# Nanobody substitutions against a rhodanese-related sulfurtransferase

The target was a rhodanese-related sulfurtransferase, possibly a single domain of it.

Target sequence: MAESEHVLDWLQSWYRSQCDGDWEHEWGVAIETLDNPGWTVRVDLEETDLADREYPRQEVIRGEHDWVMAWTSEKTFHVACGPGNLSEALRLFRAWATTSAVTGESVTP

Starting nanobody, numbered sequentially along the chain: DVQLQASGGGSVQAGGSLRLSCVASQNLDHVIYEGWYRQVPGSQRERVALILSRFIYYAGSVEGRFTISRDNAKNSIYLQMNNLKPEDSAVYYCRALVEGPYWGQGTQVTVSS

Structure prediction before any mutation:
Amino acid sequence: MAESEHVLDWLQSWYRSQCDGDWEHEWGVAIETLDNPGWTVRVDLEETDLADREYPRQEVIRGEHDWVMAWTSEKTFHVACGPGNLSEALRLFRAWATTSAVTGESVTP
Amino acid sequence: DVQLQASGGGSVQAGGSLRLSCVASQNLDHVIYEGWYRQVPGSQRERVALILSRFIYYAGSVEGRFTISRDNAKNSIYLQMNNLKPEDSAVYYCRALVEGPYWGQGTQVTVSS
């Protein structure tokens, strides 16, 4: 079923949808490794329809190398995670980015 | 930028104790993790203690002897090091990851046999 688009393909499509000849020269997506180990992902939301939407800090810690933390700050979506959690981290962004504002879920701030 | 100031190093006899402190210049509201690392010249840096949210993890070589703690009111983390051994001699660094990694200047610990 088409709902199961791989999250990387989705992120690629989302990025393309922001590109209008102007946005991509200032803003973007960064994925970097951590020496802890792990990953960080930063998605610029400036001048997107997500710019003013909040993601209160969420943390799921299942072990020393199995964790995800996500939040928004200064018009930027941040997620950090353990070395095997990159896909999970990107799915958090996808879920949040595709949630209708009317049906958006607010978890504890 | 967040600045980290490490202190409390020094010389001690084997079996002794030291307490290291690391003070941040400002509140660490969005900290991802904090920890203590050590490095002997010519070797790779080793993480000895980690605070990841509310969970604490230790390297096997120090478990049971070292204790990391945090005092949020003082923007500080600590490393209590007990039953010290000569192989614990190293430069000890604190680290906090917020939006990017921050390292302190380090403090020397030397353990005599």
């Amino acid at each position: 079923m088409a709902e199961s688009e791989h999250v990387l393909d989705w992120l690629q499509s989302w990025y393309r949808s922001q590109c209008d000849g102007d946005w991509e020269h200032e803003w973007g997506v960064a994925i970097e490794t951590l020496d802890n180990p792990g990953w960080t992902v930063r998605v610029d939301l400036e001048e997107t329809d997500l710019a003013d939407r909040e993601y209160p800090r969420q943390e799921v810690i299942r072990g020393e190398h199995d964790w995800v933390m996500a939040w928004t700050s200064e018009k930027t979506f941040h997620v950090a995670c353990g070395p095997g959690n990159l896909s999970e981290a990107l799915r958090l962004f996808r879920a949040w980015a595709t949630t209708s504002a009317v049906t958006g879920e607010s978890v504890t701030p | 930028d967040v600045q980290l100031q490490a202190s409390g190093g020094g010389s001690v006899q084997a079996g002794g104790s030291l307490r290291l402190s690391c003070v941040a210049s400002q509140n660490l509201d969005h900290v991802i993790y904090e920890g203590w690392y050590r490095q002997v010249p010519g070797s790779q840096r080793e993480r000895v203690a980690l605070i990841l949210s509310r969970f604490i993890y230790y390297a096997g070589s120090v478990e049971g002897r070292f204790t990391i703690s945090r005092d949020n009111a003082k923007n500080s983390i600590y490393l209590q090091m007990n039953n010290l051994k000569p192989e614990d001699s190293a430069v000890y660094y604190c680290r906090a990851l917020v939006e990017g990694p921050y390292w302190g200047q380090g403090t020397q610990v030397t353990v005599s046999s």

All structures and binding effects here were computed rather than measured, and may be mistaken.

## Candidate 1: S53T and Y57M

In the binder's CDR2, S53 hydrogen-bonded to target E59 and rested against I61, while Y57 lay over target G63 and E64, hydrogen-bonding to the E64 backbone. The candidate ranked worse, so the starting design remained the current lead. No reliable pose emerged, leaving the cause uncertain, although methionine cannot reproduce tyrosine's hydroxyl bond.

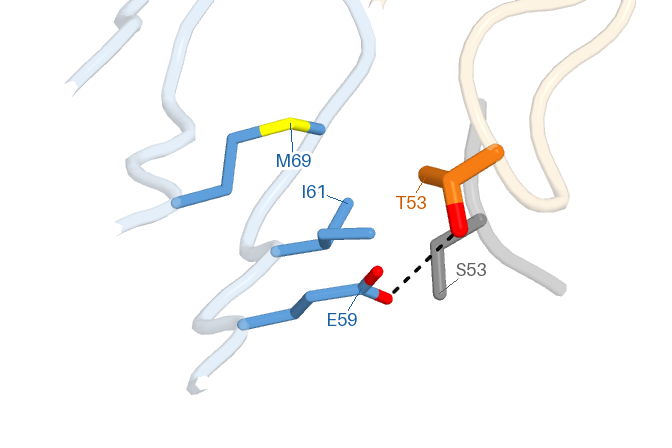
S53T near target E59, I61 and M69, with the old side chain gray, the new one orange and target residues blue. The close-ups each come from a single predicted structure, whose polar contacts are dashed; some don't hold up in repeat predictions, and the text doesn't count them.

## Candidate 2: H30N and P101D

H30 in CDR1 only grazed target R57 and W71, and P101 in CDR3 had no persistent partner. Predicted affinity rose sharply, and both substitutions entered the current lead. N30 settled against W71, while D101 stayed free of the target. The smaller amide may fit better beside the indole, but an indirect contribution from D101 could not be excluded.

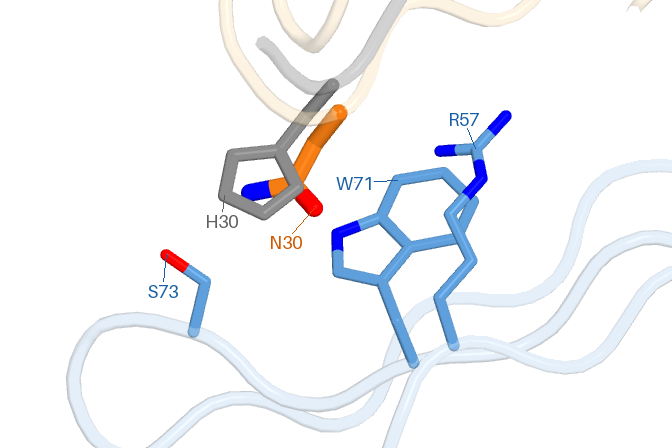
H30N beside target R57, W71 and S73.

## Candidate 3: Y33V and Y57R

Y33 in CDR1 leaned on target N36, and Y57 held the E64 backbone. This pair was expected to hurt. V33 still touched N36, the new arginine formed a salt bridge with E64, and N30 gained a backbone hydrogen bond to target R57. An exposed ion pair perhaps could not repay the loss of two aromatic rings.

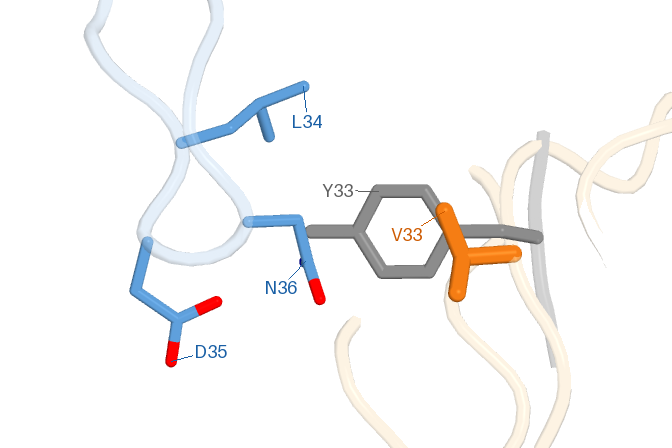
Y33V near target L34, D35 and N36.

## Candidate 4: F55V and Y57H

These neighboring CDR2 rings covered target I61 and E64, respectively. The result was expected to be a weaker binder. V55 kept the I61 contact, and H57 touched E64 without bonding to its backbone. Histidine's shorter reach was a plausible cause, though valine may have contributed.

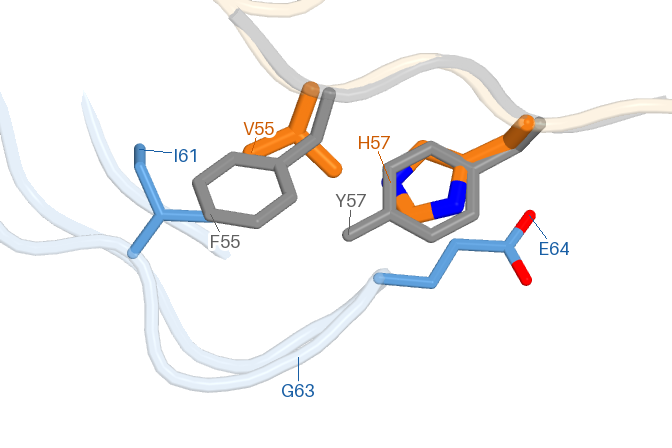
F55V and Y57H with target I61, G63 and E64.

## Candidate 5: N30D and Y57H

N30 sat against target W71, and Y57 against E64. Predicted affinity fell steeply. D30 left W71 and made a backbone hydrogen bond to target R57. H57 hydrogen-bonded to E64, and binder F55 shifted from I61 to E64. Since H57 had also appeared in the milder decline of candidate 4, suspicion fell on placing a carboxylate beside the indole.

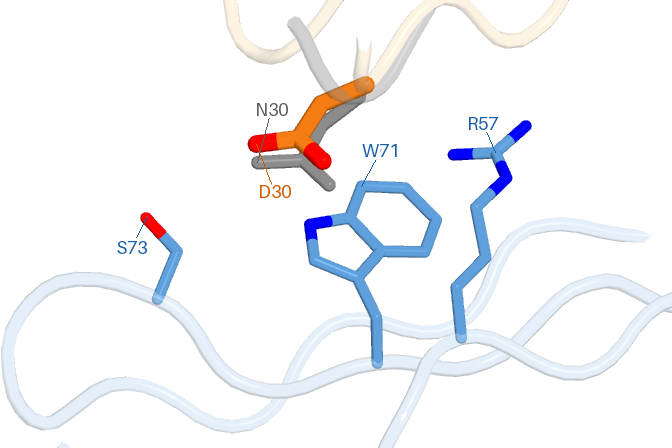
N30D near target R57, W71 and S73.

## Candidate 6: R54I and L97N

R54 in CDR2 had no lasting target contact, whereas L97 in CDR3 packed against target L34. The candidate ranked far worse and could not be placed reliably. Putting an amide into a leucine-leucine contact seemed the likelier problem, though the substitutions were not tested separately.

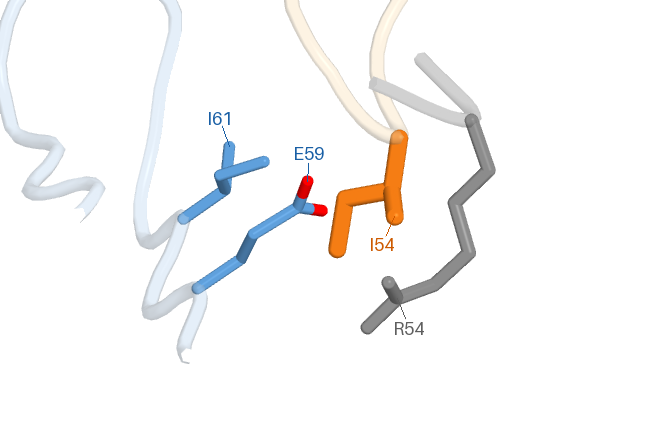
R54I, overlaid on the earlier design's pose, near target E59 and I61.

## Candidate 7: Y57N and E99L

Y57 bonded to the target's E64 backbone, while E99 in CDR3 touched target H78 and lay near the like charge of E74. Together, the substitutions were expected to reduce affinity greatly. L99 retained H78 and removed the repulsion, but N57 scarcely reached E64. Binder Y33 gained a hydrogen bond to D35, and F55 reached E64. Losing the tyrosine's grip may have outweighed these gains.

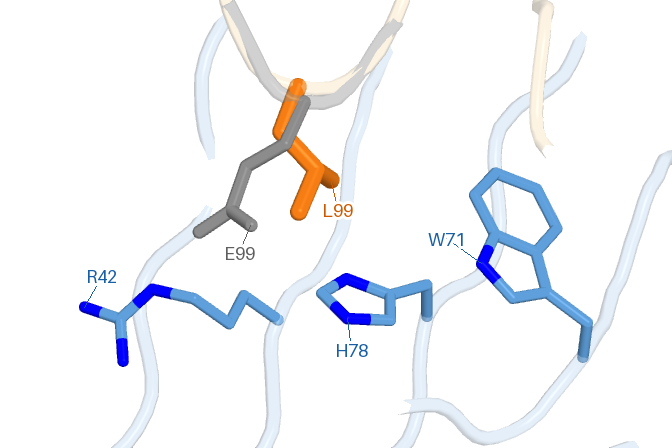
E99L among target R42, W71 and H78.

## Candidate 8: L52F and Y57Q

L52 in CDR2 nestled among target I61, W67 and M69, with Y57 nearby on E64. Predicted affinity was essentially unchanged, and the current lead stayed.

F52 kept W67 and M69 but lost I61, and Q57 hydrogen-bonded to E64 and the target's N36 backbone. Binder N30 picked up target R57, and Y33 bonded to D35. Meanwhile, the binder lost its R47 salt bridge to E64, its S53 bond to E59 and its F55 contact with I61. Gains and losses apparently canceled.

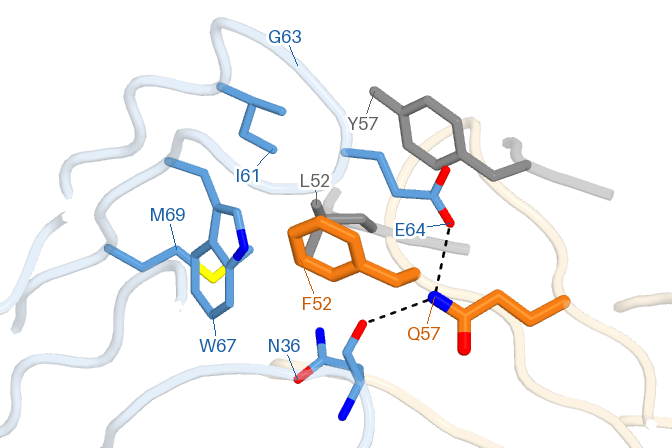
L52F and Y57Q with target N36, I61, E64, W67 and M69.

## Candidate 9: N30S and Y33P

In CDR1, N30 touched target W71 and Y33 touched N36. A much weaker binder was predicted, with no dependable pose. Proline removes a backbone hydrogen-bond donor and restricts the chain, so it may have distorted CDR1; serine's share was unknown.

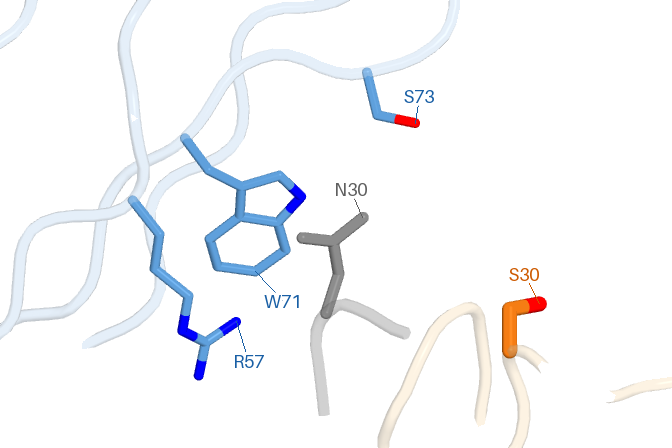
N30S, overlaid on the earlier design's pose, near target R57, W71 and S73.

## Candidate 10: F55L and L97F

F55 contacted target I61, and L97 contacted L34. Exchanging the two residue types ranked worse. Both replacements kept their partners, so the contacts offered no clear explanation.

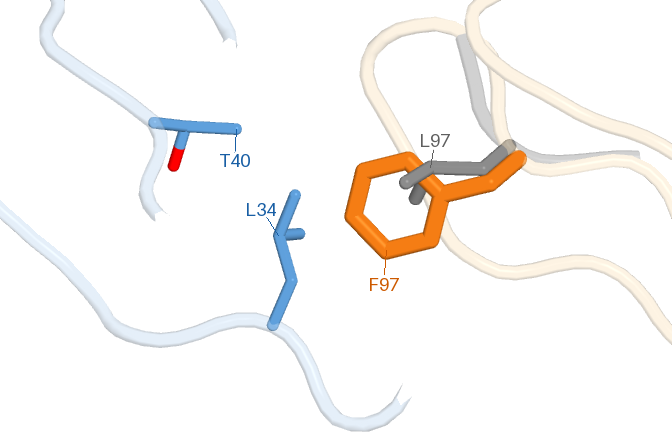
L97F beside target L34 and T40.

## Candidate 11: Y33D and Y57F

Y33 rested on target N36, and Y57 bonded to the E64 backbone. Predicted affinity fell. D33 hydrogen-bonded to N36, while F57 covered G63 and E64 but had no hydroxyl to offer the backbone. That missing bond, or the new negative charge near target D35, could account for the decline.

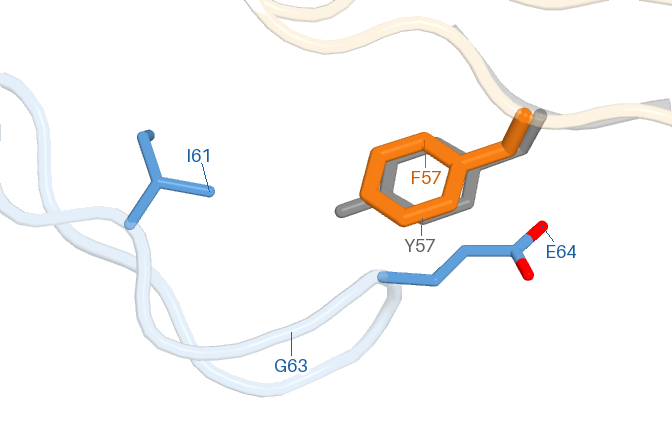
Y57F over target I61, G63 and E64.

## Candidate 12: N30D and I32L

N30 touched target W71, and I32 in CDR1 fitted against W67, W71 and A80. The changes were expected to hurt badly. D30 again left W71 and only brushed target R57, while L32 retained W71 alone. Isoleucine's branching probably suited this hydrophobic patch better, although D30 had accompanied a large loss before.

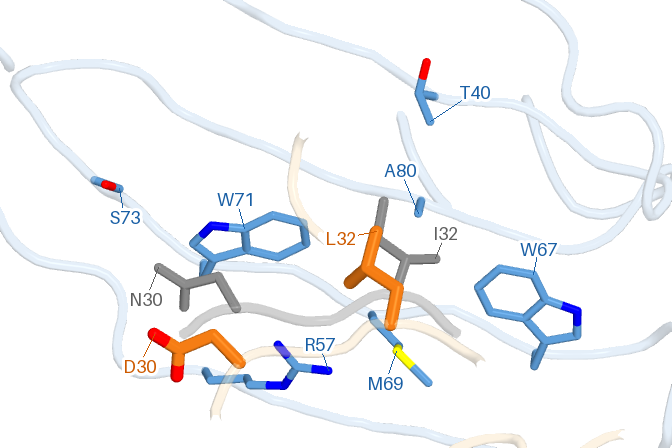
N30D and I32L near target R57, W67, W71 and A80.

## Candidate 13: L52I and F55W

L52 bridged target I61, W67 and M69, and F55 shared I61. This candidate was expected to bind more weakly. I52 held only W67, while W55 spread across I61, G63 and E64. The larger ring apparently did not make up for the sparser packing at position 52.

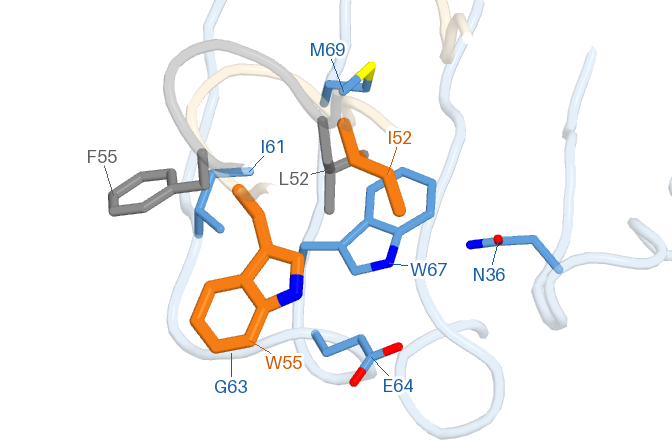
L52I and F55W with target I61, G63, E64, W67 and M69.

## Candidate 14: L52I and Y57W

L52 occupied the target's I61, W67 and M69 patch, and Y57 bonded to the E64 backbone. Predicted affinity dropped substantially. I52 again kept only W67. W57 touched and hydrogen-bonded to E64, though no longer to its backbone, and binder F55 extended onto G63 and E64. With L52I common to this candidate and the previous one, tryptophan seemed less well tolerated at 57 than at 55.

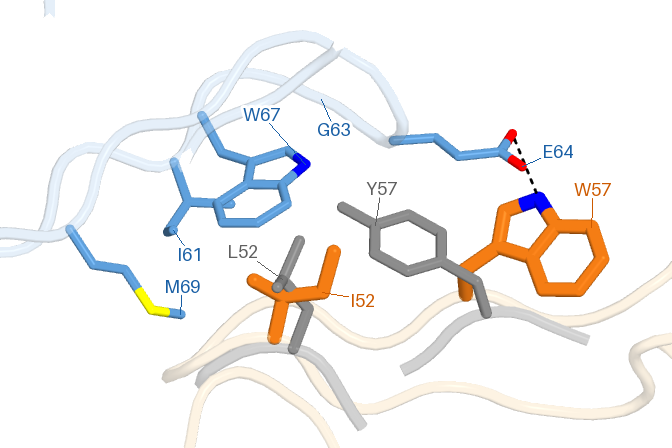
L52I and Y57W near target I61, E64, W67 and M69.

## Candidate 15: L52F and R95L

L52 lay against target I61, W67 and M69, while R95 in CDR3 formed a salt bridge with target D35. The pair ranked much worse. F52 kept W67 and M69, as in candidate 8, and L95 had no stable partner. Because F52 had been tolerated there, the lost salt bridge was the stronger suspect.

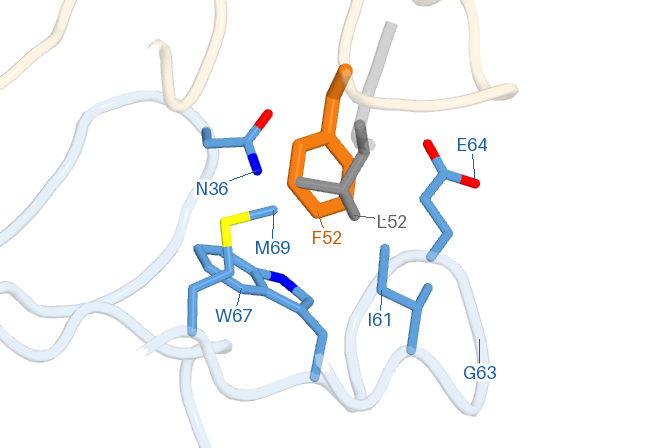
L52F beside target I61, W67 and M69.

## Candidate 16: F55L and L97I

F55 packed against target I61, and L97 against L34. A large reduction in affinity was expected. Both contacts survived, so they did not explain the loss. Candidate 10 also carried L55 and suffered less, suggesting that β-branched isoleucine suited position 97 less well than phenylalanine.

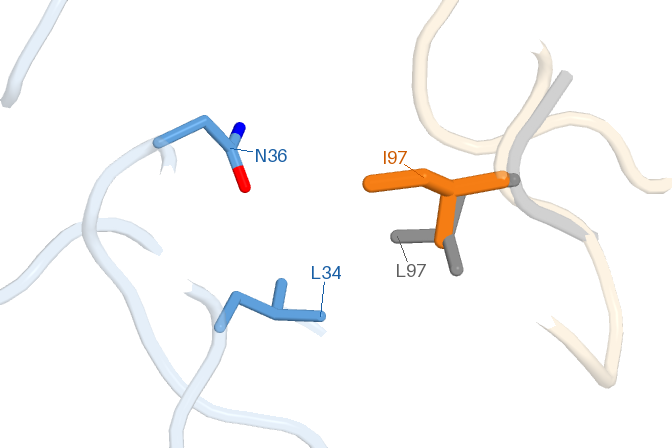
L97I near target L34 and N36.

## Candidate 17: Y57N and R95N

Y57 engaged the target's E64 backbone, and R95 paired with D35. This was expected to be a far weaker binder. No trustworthy pose was found, but short, neutral asparagines plausibly gave up both polar anchors at once.

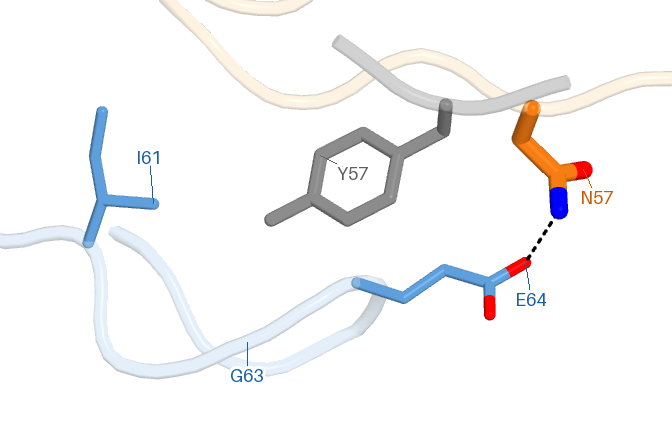
Y57N near target I61, G63 and E64.

## Candidate 18: Y33K and R95K

Y33 and R95 met the same target loop, at N36 and D35. Predicted affinity fell markedly. K33 hydrogen-bonded to the N36 side chain and backbone, and K95 kept the salt bridge while touching N36. Binder L50 reached E64, Y57 reached G63, and D101 bonded to the D35 backbone. However, N30 lost target W71 and I32 lost A80, suggesting that the added polar contacts came at the expense of CDR1 packing.

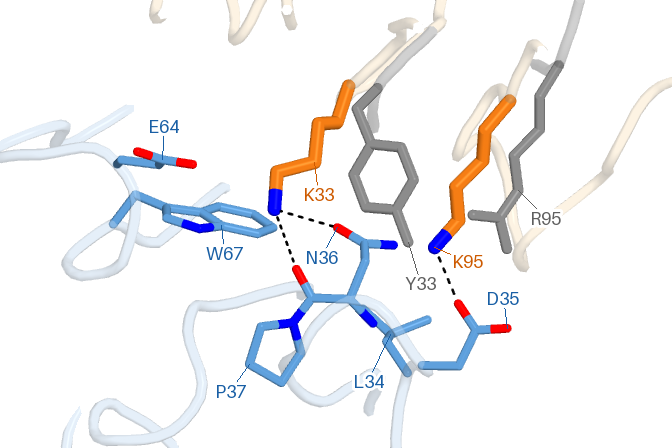
Y33K and R95K around target D35, N36 and E64.

## Candidate 19: R54D and F55K

R54 had no steady partner, and F55 lay on target I61. The pair was expected to enhance affinity and became part of the current lead. D54 made no regular contact, K55 kept I61, presumably through its aliphatic stem, and binder Y57 now also covered G63. The lysine's charge may suit a surface bearing E59 and E64, but no new salt bridge appeared and neither substitution could be credited alone.

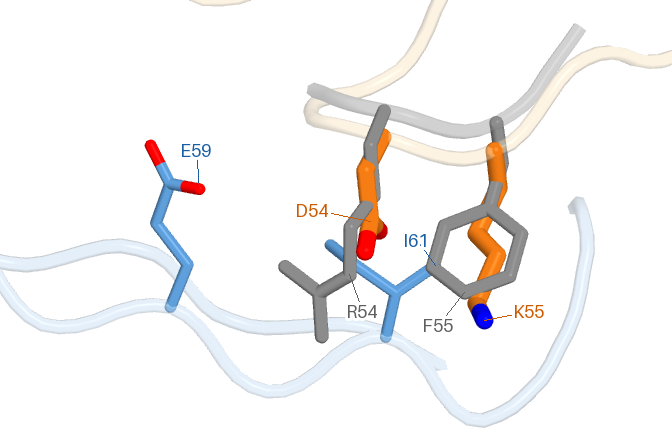
R54D and F55K near target E59 and I61.

## The best design and what the target favors

Candidate 19 was the overall best, carrying H30N, R54D, F55K and P101D. It ranked far better than the start and had a confidently predicted interface.

Final sequence: DVQLQASGGGSVQAGGSLRLSCVASQNLDNVIYEGWYRQVPGSQRERVALILSDKIYYAGSVEGRFTISRDNAKNSIYLQMNNLKPEDSAVYYCRALVEGDYWGQGTQVTVSS

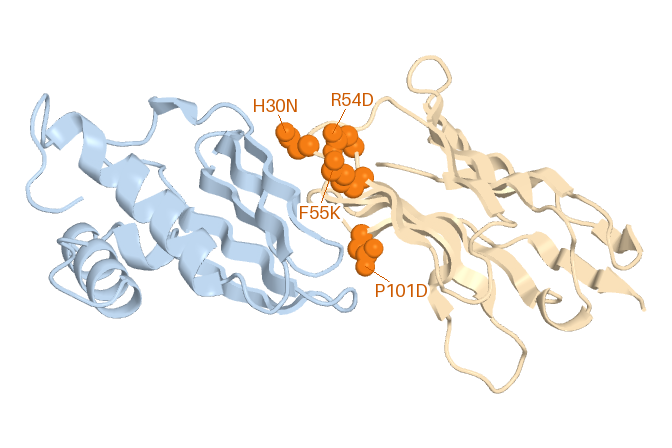
The final complex, with the target pale blue, the binder pale orange and side chains that differ from the start as orange spheres.

The predictions favored closely fitting aliphatic side chains on the target's strands: binder I32 against W67, W71 and A80, L52 against I61, W67 and M69, and L97 against L34. Neutral N30 suited the W71 contact, and position 55 could cover I61 with lysine instead of a ring.

The preferred polar contacts were binder R95 with target D35, Y57 with the E64 backbone, S53 with E59, and framework R47 with N36 and E64. Binder Y33 rested on N36, and V31 made a backbone hydrogen bond to target R57. R47 and V31 were never varied.

Because substitutions came in pairs, individual preferences remained inferences. The predictions argued against aspartate at 30, swapping leucine and isoleucine at 32, 52 or 97, and replacing Y33 or R95. They also favored keeping Y57, whose only break-even replacement was glutamine alongside F52. Extra hydrogen bonds generally did not help where existing packing was lost.